A phenylalanine on one of the target's strands offers a binder a flat, greasy ring to cover. The target is an SSI family serine proteinase inhibitor from an unclassified Streptomyces, and the binder is a 93-residue minibinder. All structures and binding effects here come from computational prediction, with no laboratory measurement.

Target: MSVRTAAVAAAASATALLALAAPPAAAGDSDHGRLFLTVSGAQNTWTRGLQLTCPDGDGHHPHGAAACTALHRAQGEPGDVIVESHLCTREYDPVTATAEGDWNGRPIVWHKTYPNACALDAATGPVFRF

Starting binder: MRYFKKKKLSKRRRRRYIRFLRRFIRELRREAKKLGVELDDDIEVKLEFANANDLMIFAILKYRQFKKIKKPTPKQIRNYYNQMKNLLKLIKQ

A model of the two together, with the target as the first chain:
Amino acid sequence: MSVRTAAVAAAASATALLALAAPPAAAGDSDHGRLFLTVSGAQNTWTRGLQLTCPDGDGHHPHGAAACTALHRAQGEPGDVIVESHLCTREYDPVTATAEGDWNGRPIVWHKTYPNACALDAATGPVFRF
Amino acid sequence: MRYFKKKKLSKRRRRRYIRFLRRFIRELRREAKKLGVELDDDIEVKLEFANANDLMIFAILKYRQFKKIKKPTPKQIRNYYNQMKNLLKLIKQ
């Protein structure tokens, strides 16, 4: 549980010096994110995934720069990504997308099931395009 | 498969990952026995991750999710089991 490590370790032990001023943790003014992204098919018969680091520092994500830009505008929340949508067939072959990690020190835990891969792509743009 | 492991793990790291996965699988078998859930070792789950570290991040996150569940359903136990068994196969290759 990521919440337990942040709440206990940071607040209890290191804070004697932080009593003087605003904590350096507020210095996350530039967007920094580390999200583990997955897409899974129906019945969990397949899963693919990767870690996205923003700003894109390692190039694992094939559209990493665009994904980071989209997430920046959405405060790290994939459900708030605004992209130009496109039409999709009504084929029902559901996919579930997940994101878990941190954005500017804030925990991110998100998932959503879409009726097919096209619908996921239309809603989230480059974020899950891997 | 969109992404494959390109780099082998060190022997030490591979052993640590295998140990973790075997423990998780044992816990899942224990829960399945409690509930009378039948597990099938022949179920294939396709796992496509950029590297072994990402596979293990996936496993660790799944373990954290599992530990939060007070009363796992038979479907949940089977899904975790199938994923971890197939992940173990990949790490052992």

That phenylalanine is the target's F36. The starting binder covers it with F49, in a loop, and with D54, I57, F58 and L61 of helix 2. The same loop runs along the target's strand at T45 to G49, held by backbone hydrogen bonds from binder K46 and E48. Each mutant is made from and compared with the baseline, the best design so far. Residues are the binder's unless marked as the target's.

## Mutant 1

With Y to F at position 3, E to P at 48 and F to N at 49, the binder is predicted to bind far more weakly than the baseline. No reliable bound structure emerges. Proline removes a backbone NH where E48 pairs with the target's T47 and G49, and asparagine removes the ring resting on the target's F36. Either could be responsible.

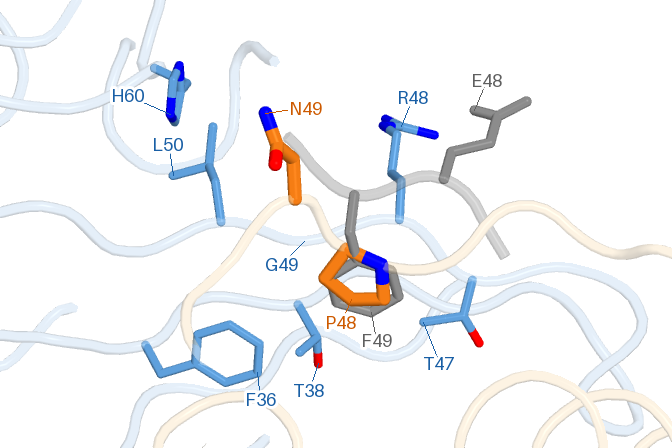
F49N and E48P near the target's F36, T47 and G49, with old side chains gray, new ones orange and target residues blue. Only one of the repeated predictions is pictured each time, with dashes for its possible hydrogen bonds; the text counts only contacts that most of the models share.

## Mutant 2

The mutant with L to N at position 47 and Q to R at 65 performs worse than the baseline in the prediction. Residue 47 still grazes the target's T47, R65 loses a faint contact with the target's E100, and F49 slips off the target's T47 and R48. The leucine may have helped seat the loop.

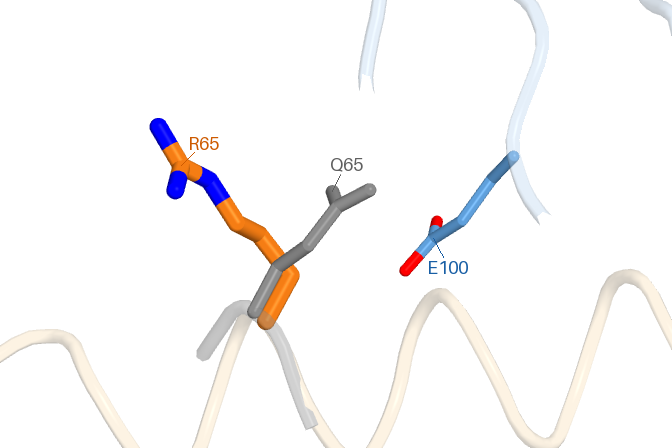
Q65R with the target's E100.

## Mutant 3

R to L at position 2 with K to F at 68 is a probable wash for predicted binding. Position 2 stops brushing the target's F130. F68 reaches the target's A6 and A9, and A50 gains a backbone hydrogen bond to the target's G49, without evident net benefit. The baseline stands.

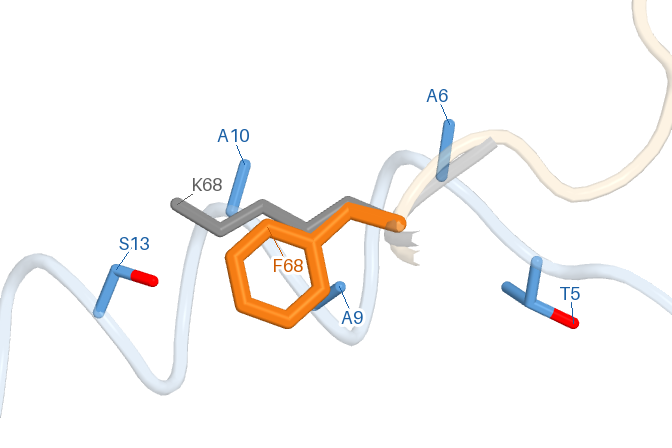
K68F, overlaid near the target's A6 and A9.

## Mutant 4

V to H at position 45 and K to H at 46 leave the modelled binder likely much looser than the baseline. The binder shifts, both positions leave the target's strand, and F49 loses the target's T47 and R48. A new hydrogen bond from Q83 to the target's N44 apparently cannot make up for the lost pairing.

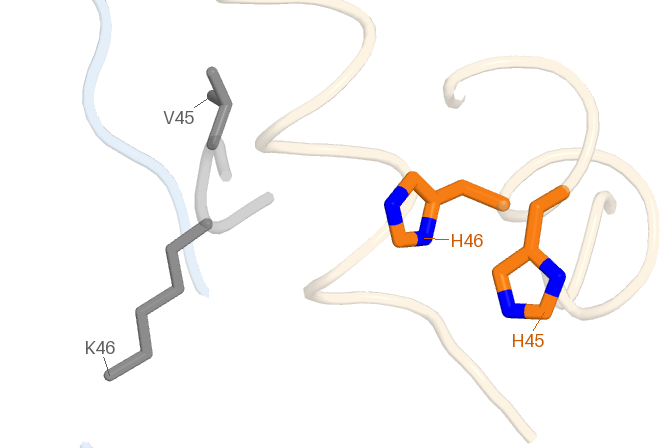
V45H and K46H, overlaid, with no target residue near enough to draw.

## Mutant 5

With Q to K at position 65 and N to S at 79, the binder is predicted to bind more strongly than the baseline. In helix 3, N79 only skimmed the target's Q43 and N44, whereas the shorter serine hydrogen-bonds to that N44. K65 still only grazes the target's E100, though their charges are complementary. Either edit may contribute, and both enter the baseline.

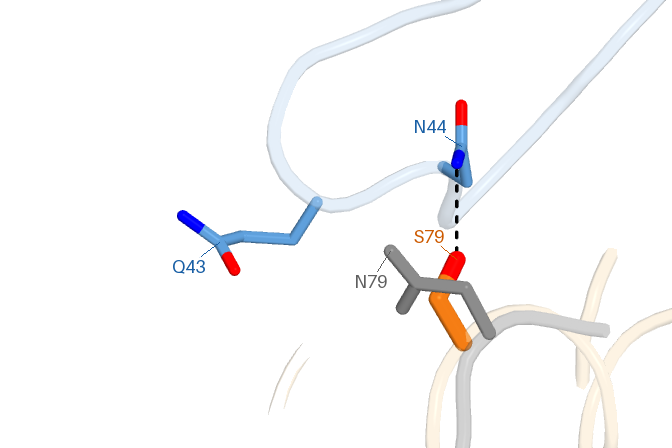
N79S beside the target's Q43 and N44.

## Mutant 6

The mutant with F to S at position 49 and I to V at 57 is computed to perform far worse than the baseline. Its placement is unreliable. Both original side chains lay against the target's F36, so shrinking them probably strips away hydrophobic cover.

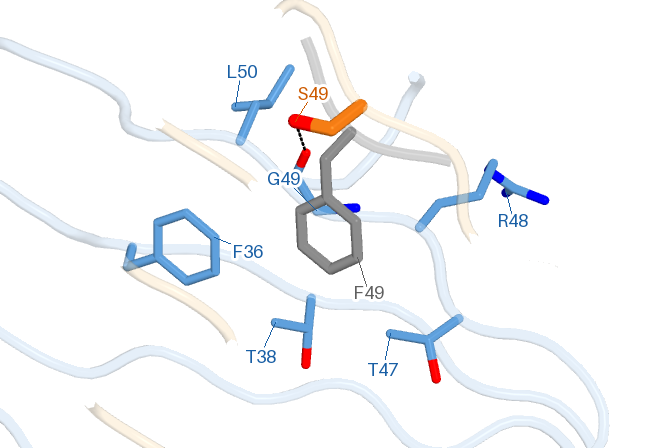
F49S near the target's F36, T47, R48 and G49.

## Mutant 7

F to H at position 49 with I to N at 57 is a probable large impairment in predicted binding. Again no dependable complex forms. Histidine keeps a ring, but both replacements are polar, which likely suits the target's F36 poorly.

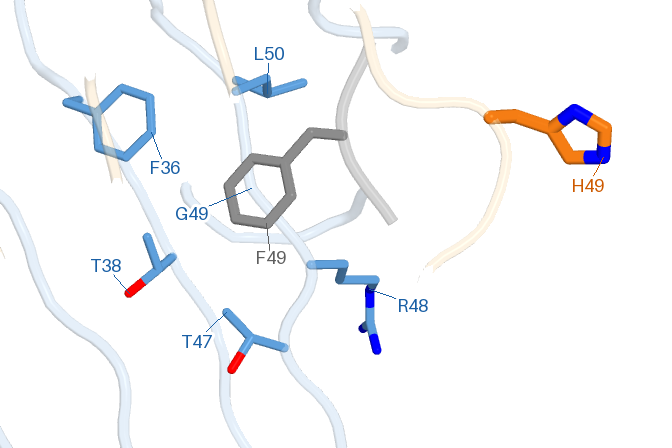
F49H, overlaid near the target's F36 and T47.

## Mutant 8

K to H at position 46 and S to N at 79 make the modelled binder likely looser than the baseline. H46 keeps the lysine's backbone bonds and its contact with the target's W46, and N51 gains a hydrogen bond to the target's H60. N79 loses the serine's bond to the target's N44, a plausible cause that agrees with mutant 5.

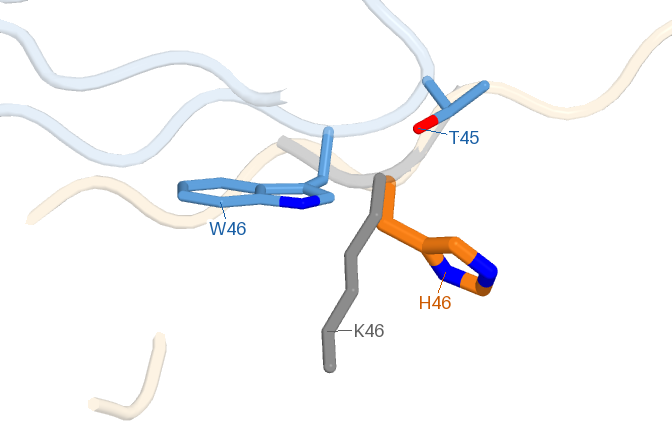
K46H, overlaid beside the target's T45 and W46.

## Mutant 9

With F to T at position 58 and L to E at 61, predicted binding is far weaker than the baseline's. No trustworthy pose remains. F58 covered the target's F36 and T47, and L61 its F36 and E100. Threonine offers less surface, and glutamate would bring negative charge beside that E100.

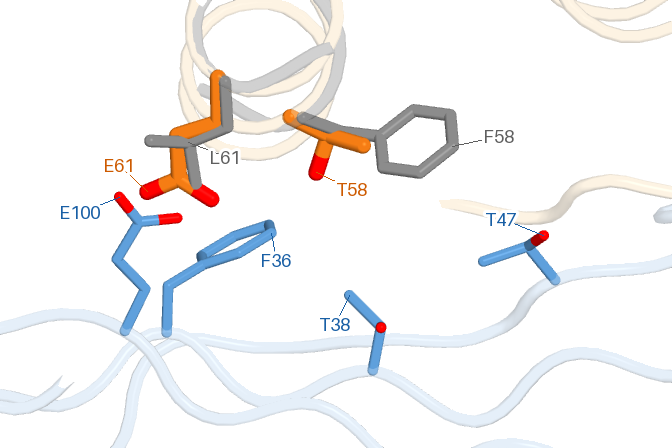
F58T and L61E, overlaid near the target's F36, T47 and E100.

## Mutant 10

The mutant with K to Y at position 46 and I to M at 57 performs on par with the baseline in the model. Y46 preserves the strand pairing and lies against the target's W46, while methionine takes over isoleucine's contact with the target's F36. Both positions seem to allow some variety. Neither edit is kept.

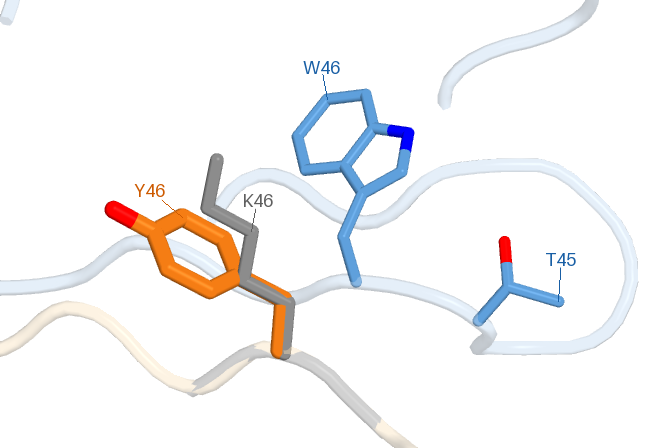
K46Y beside the target's T45 and W46.

## Mutant 11

K to P at position 46, N to R at 82 and K to L at 92 amount to a probable large loss of predicted binding. P46 keeps the target's W46 and T47 but, lacking an NH, drops the bond to its T45. N51 gains a bond to the target's H60, while F49 loses the target's T47 and R48. Positions 82 and 92 make no lasting target contact before or after, so the cause is unresolved.

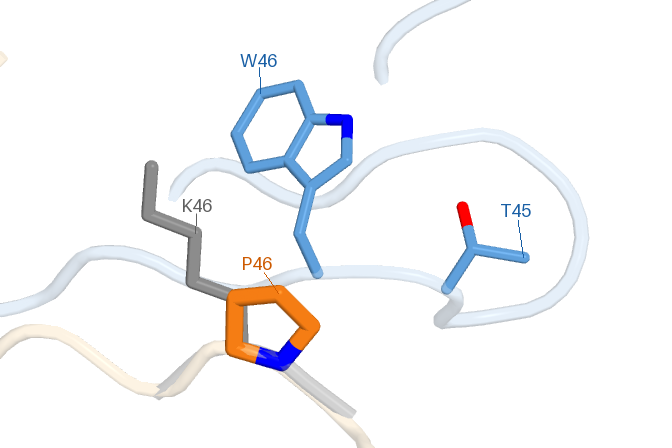
K46P beside the target's T45 and W46.

## Mutant 12

L to I at position 9, K to P at 46 and N to E at 53 leave the modelled binder likely much looser than the baseline. It cannot be placed with confidence. Of the three original residues, only K46 steadily touched the target, but the other edits could disturb the binder's own structure.

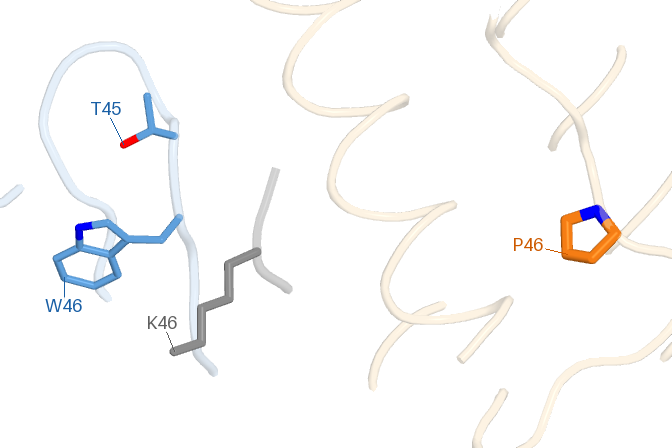
K46P, overlaid near the target's T45 and W46.

## Mutant 13

With V to T at position 45 and K to Q at 65, the binder is expected to bind more weakly than the baseline. Residue 45 still only skims the target's strand, and Q65 actually gains a hydrogen bond to the target's E100. The contacts do not explain the decline, though the lost positive charge may matter.

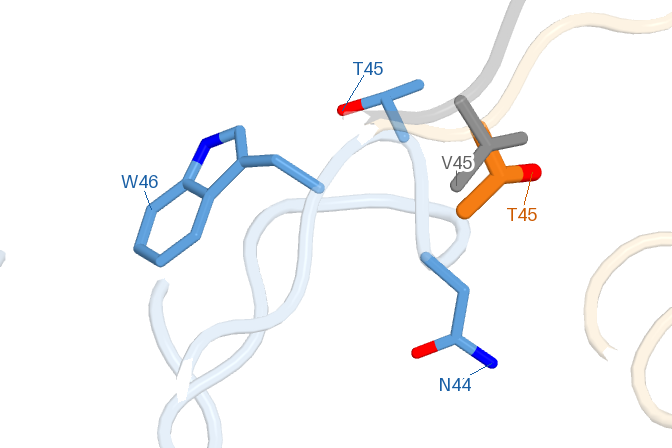
V45T near the target's N44, T45 and W46.

## Mutant 14

The mutant with R to D at position 2, K to D at 46 and I to A at 57 is predicted to perform far worse than the baseline. Only a light touch on the target's F130 disappears. D46 still pairs with the strand and A57 still meets the target's F36. Alanine's smaller surface or the two charge reversals may account for the drop.

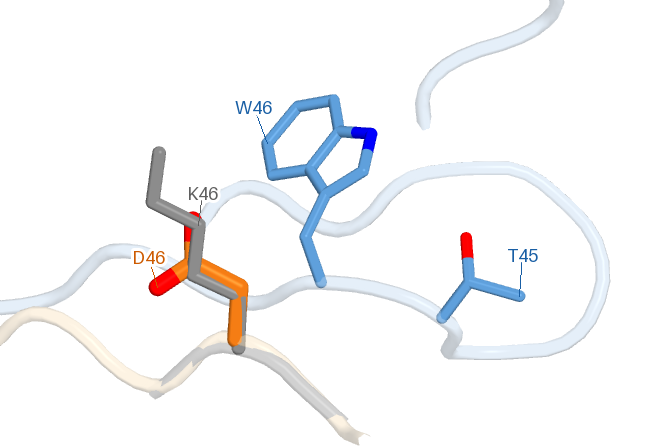
K46D beside the target's T45 and W46.

## Mutant 15

R to K at position 2, K to P at 46 and A to P at 50 give a probable improvement in predicted binding. A50 hardly reached the target's G49 and H60, whereas P50 rests against its L50 and H60 and may stiffen the loop. Position 2 leaves the target's F130. P46 again gives up the bond to the target's T45, so that loss alone is unlikely to explain mutants 11 and 12. All three edits join the baseline.

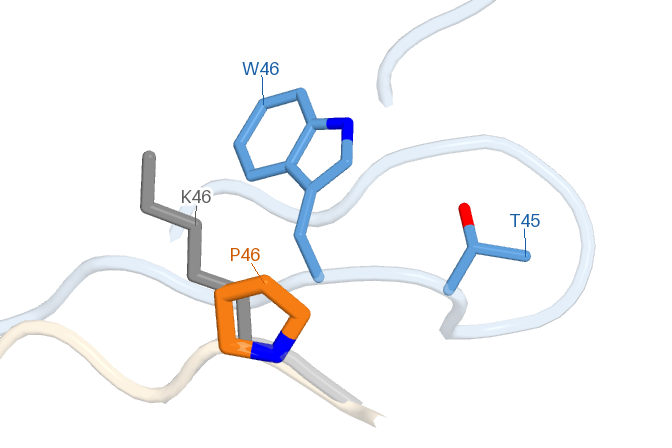
K46P next to the target's T45 and W46.

## Mutant 16

P to F at position 46, P to S at 50 and Q to E at 83 make the modelled binder likely much looser than the baseline. F46 restores the bond to the target's T45, but S50 merely brushes its H60, and E83 loosens the contact with its N44. D54 also loses the target's L50 and Q51. This fits a useful role for P50 without isolating it.

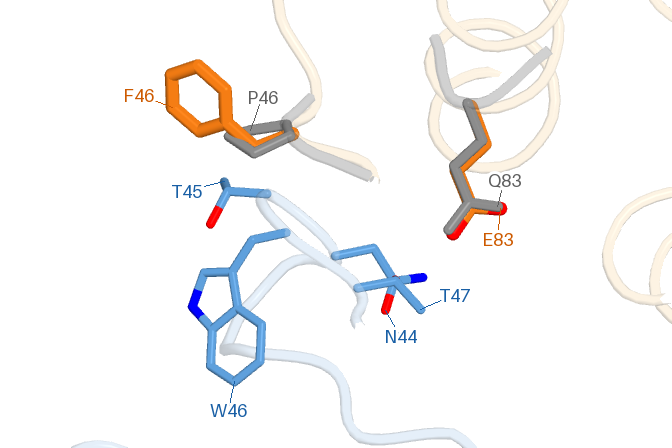
P46F and Q83E near the target's N44, T45, W46 and T47.

## Mutant 17

With L to N at position 47 and Q to H at 83, the binder is predicted to bind far more weakly than the baseline. No credible pose is found. Q83 lay against the target's N44, where histidine may fit poorly. L47 scarcely touched the target, yet its replacement accompanies a decline here and in mutant 2, suggesting a structural role.

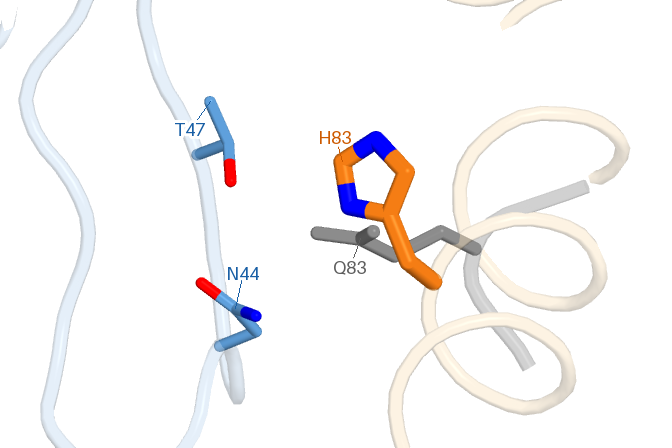
Q83H, overlaid near the target's N44 and T47.

## Mutant 18

The mutant with Y to M at position 3, F to Y at 58 and K to E at 62 is computed to perform far worse than the baseline. The binder shifts, and these positions lose their respective holds on the target's F130, its F36 and T47, and its N44. The contacts of F49 and S79 also suffer. An added hydroxyl may be unwelcome beside the target's F36, but the three effects cannot be separated.

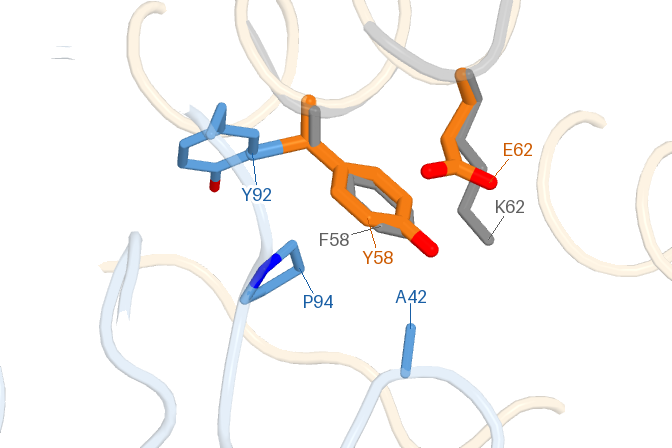
F58Y and K62E, overlaid near the target's A42, Y92 and P94.

## What the target wants

The best design is mutant 15, predicted with a confident interface to bind far better than the start. It carries K2, P46, P50, K65 and S79.

Final binder: MKYFKKKKLSKRRRRRYIRFLRRFIRELRREAKKLGVELDDDIEVPLEFPNANDLMIFAILKYRKFKKIKKPTPKQIRSYYNQMKNLLKLIKQ

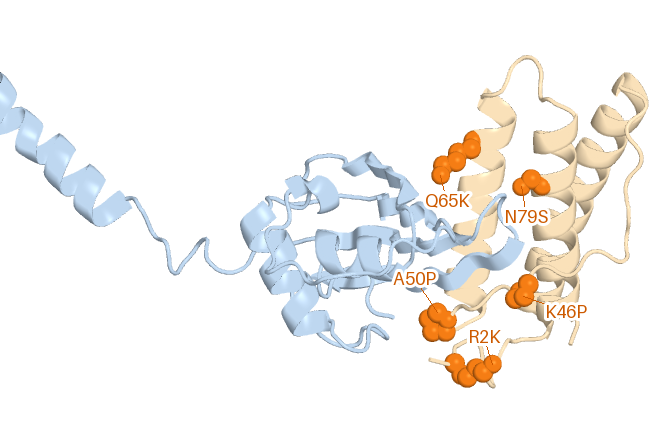
The final complex, with the target pale blue, the binder pale orange and side chains that differ from the start as orange spheres.

The predictions favor hydrophobic cover for the target's F36: phenylalanine at binder positions 49 and 58, leucine at 61, and isoleucine or methionine at 57. They also favor backbone pairing from position 48 to the target's T47 and G49. Position 46, against the target's W46, can accommodate lysine, tyrosine or proline, depending on the accompanying edits.

Around this core, the favored design sets P50 against the target's L50 and H60, with N51 hydrogen-bonded to that H60 and D54 to the backbone of the target's Q51. K65 forms a salt bridge with the target's E100, S79 and Q83 meet its N44, and M1 and Y3 cover its F130.

The predictions argue against small or polar replacements around the target's F36, acid beside its E100, proline at binder position 48 and asparagine at 47. Every mutant combines edits, so these preferences for individual positions remain inferences.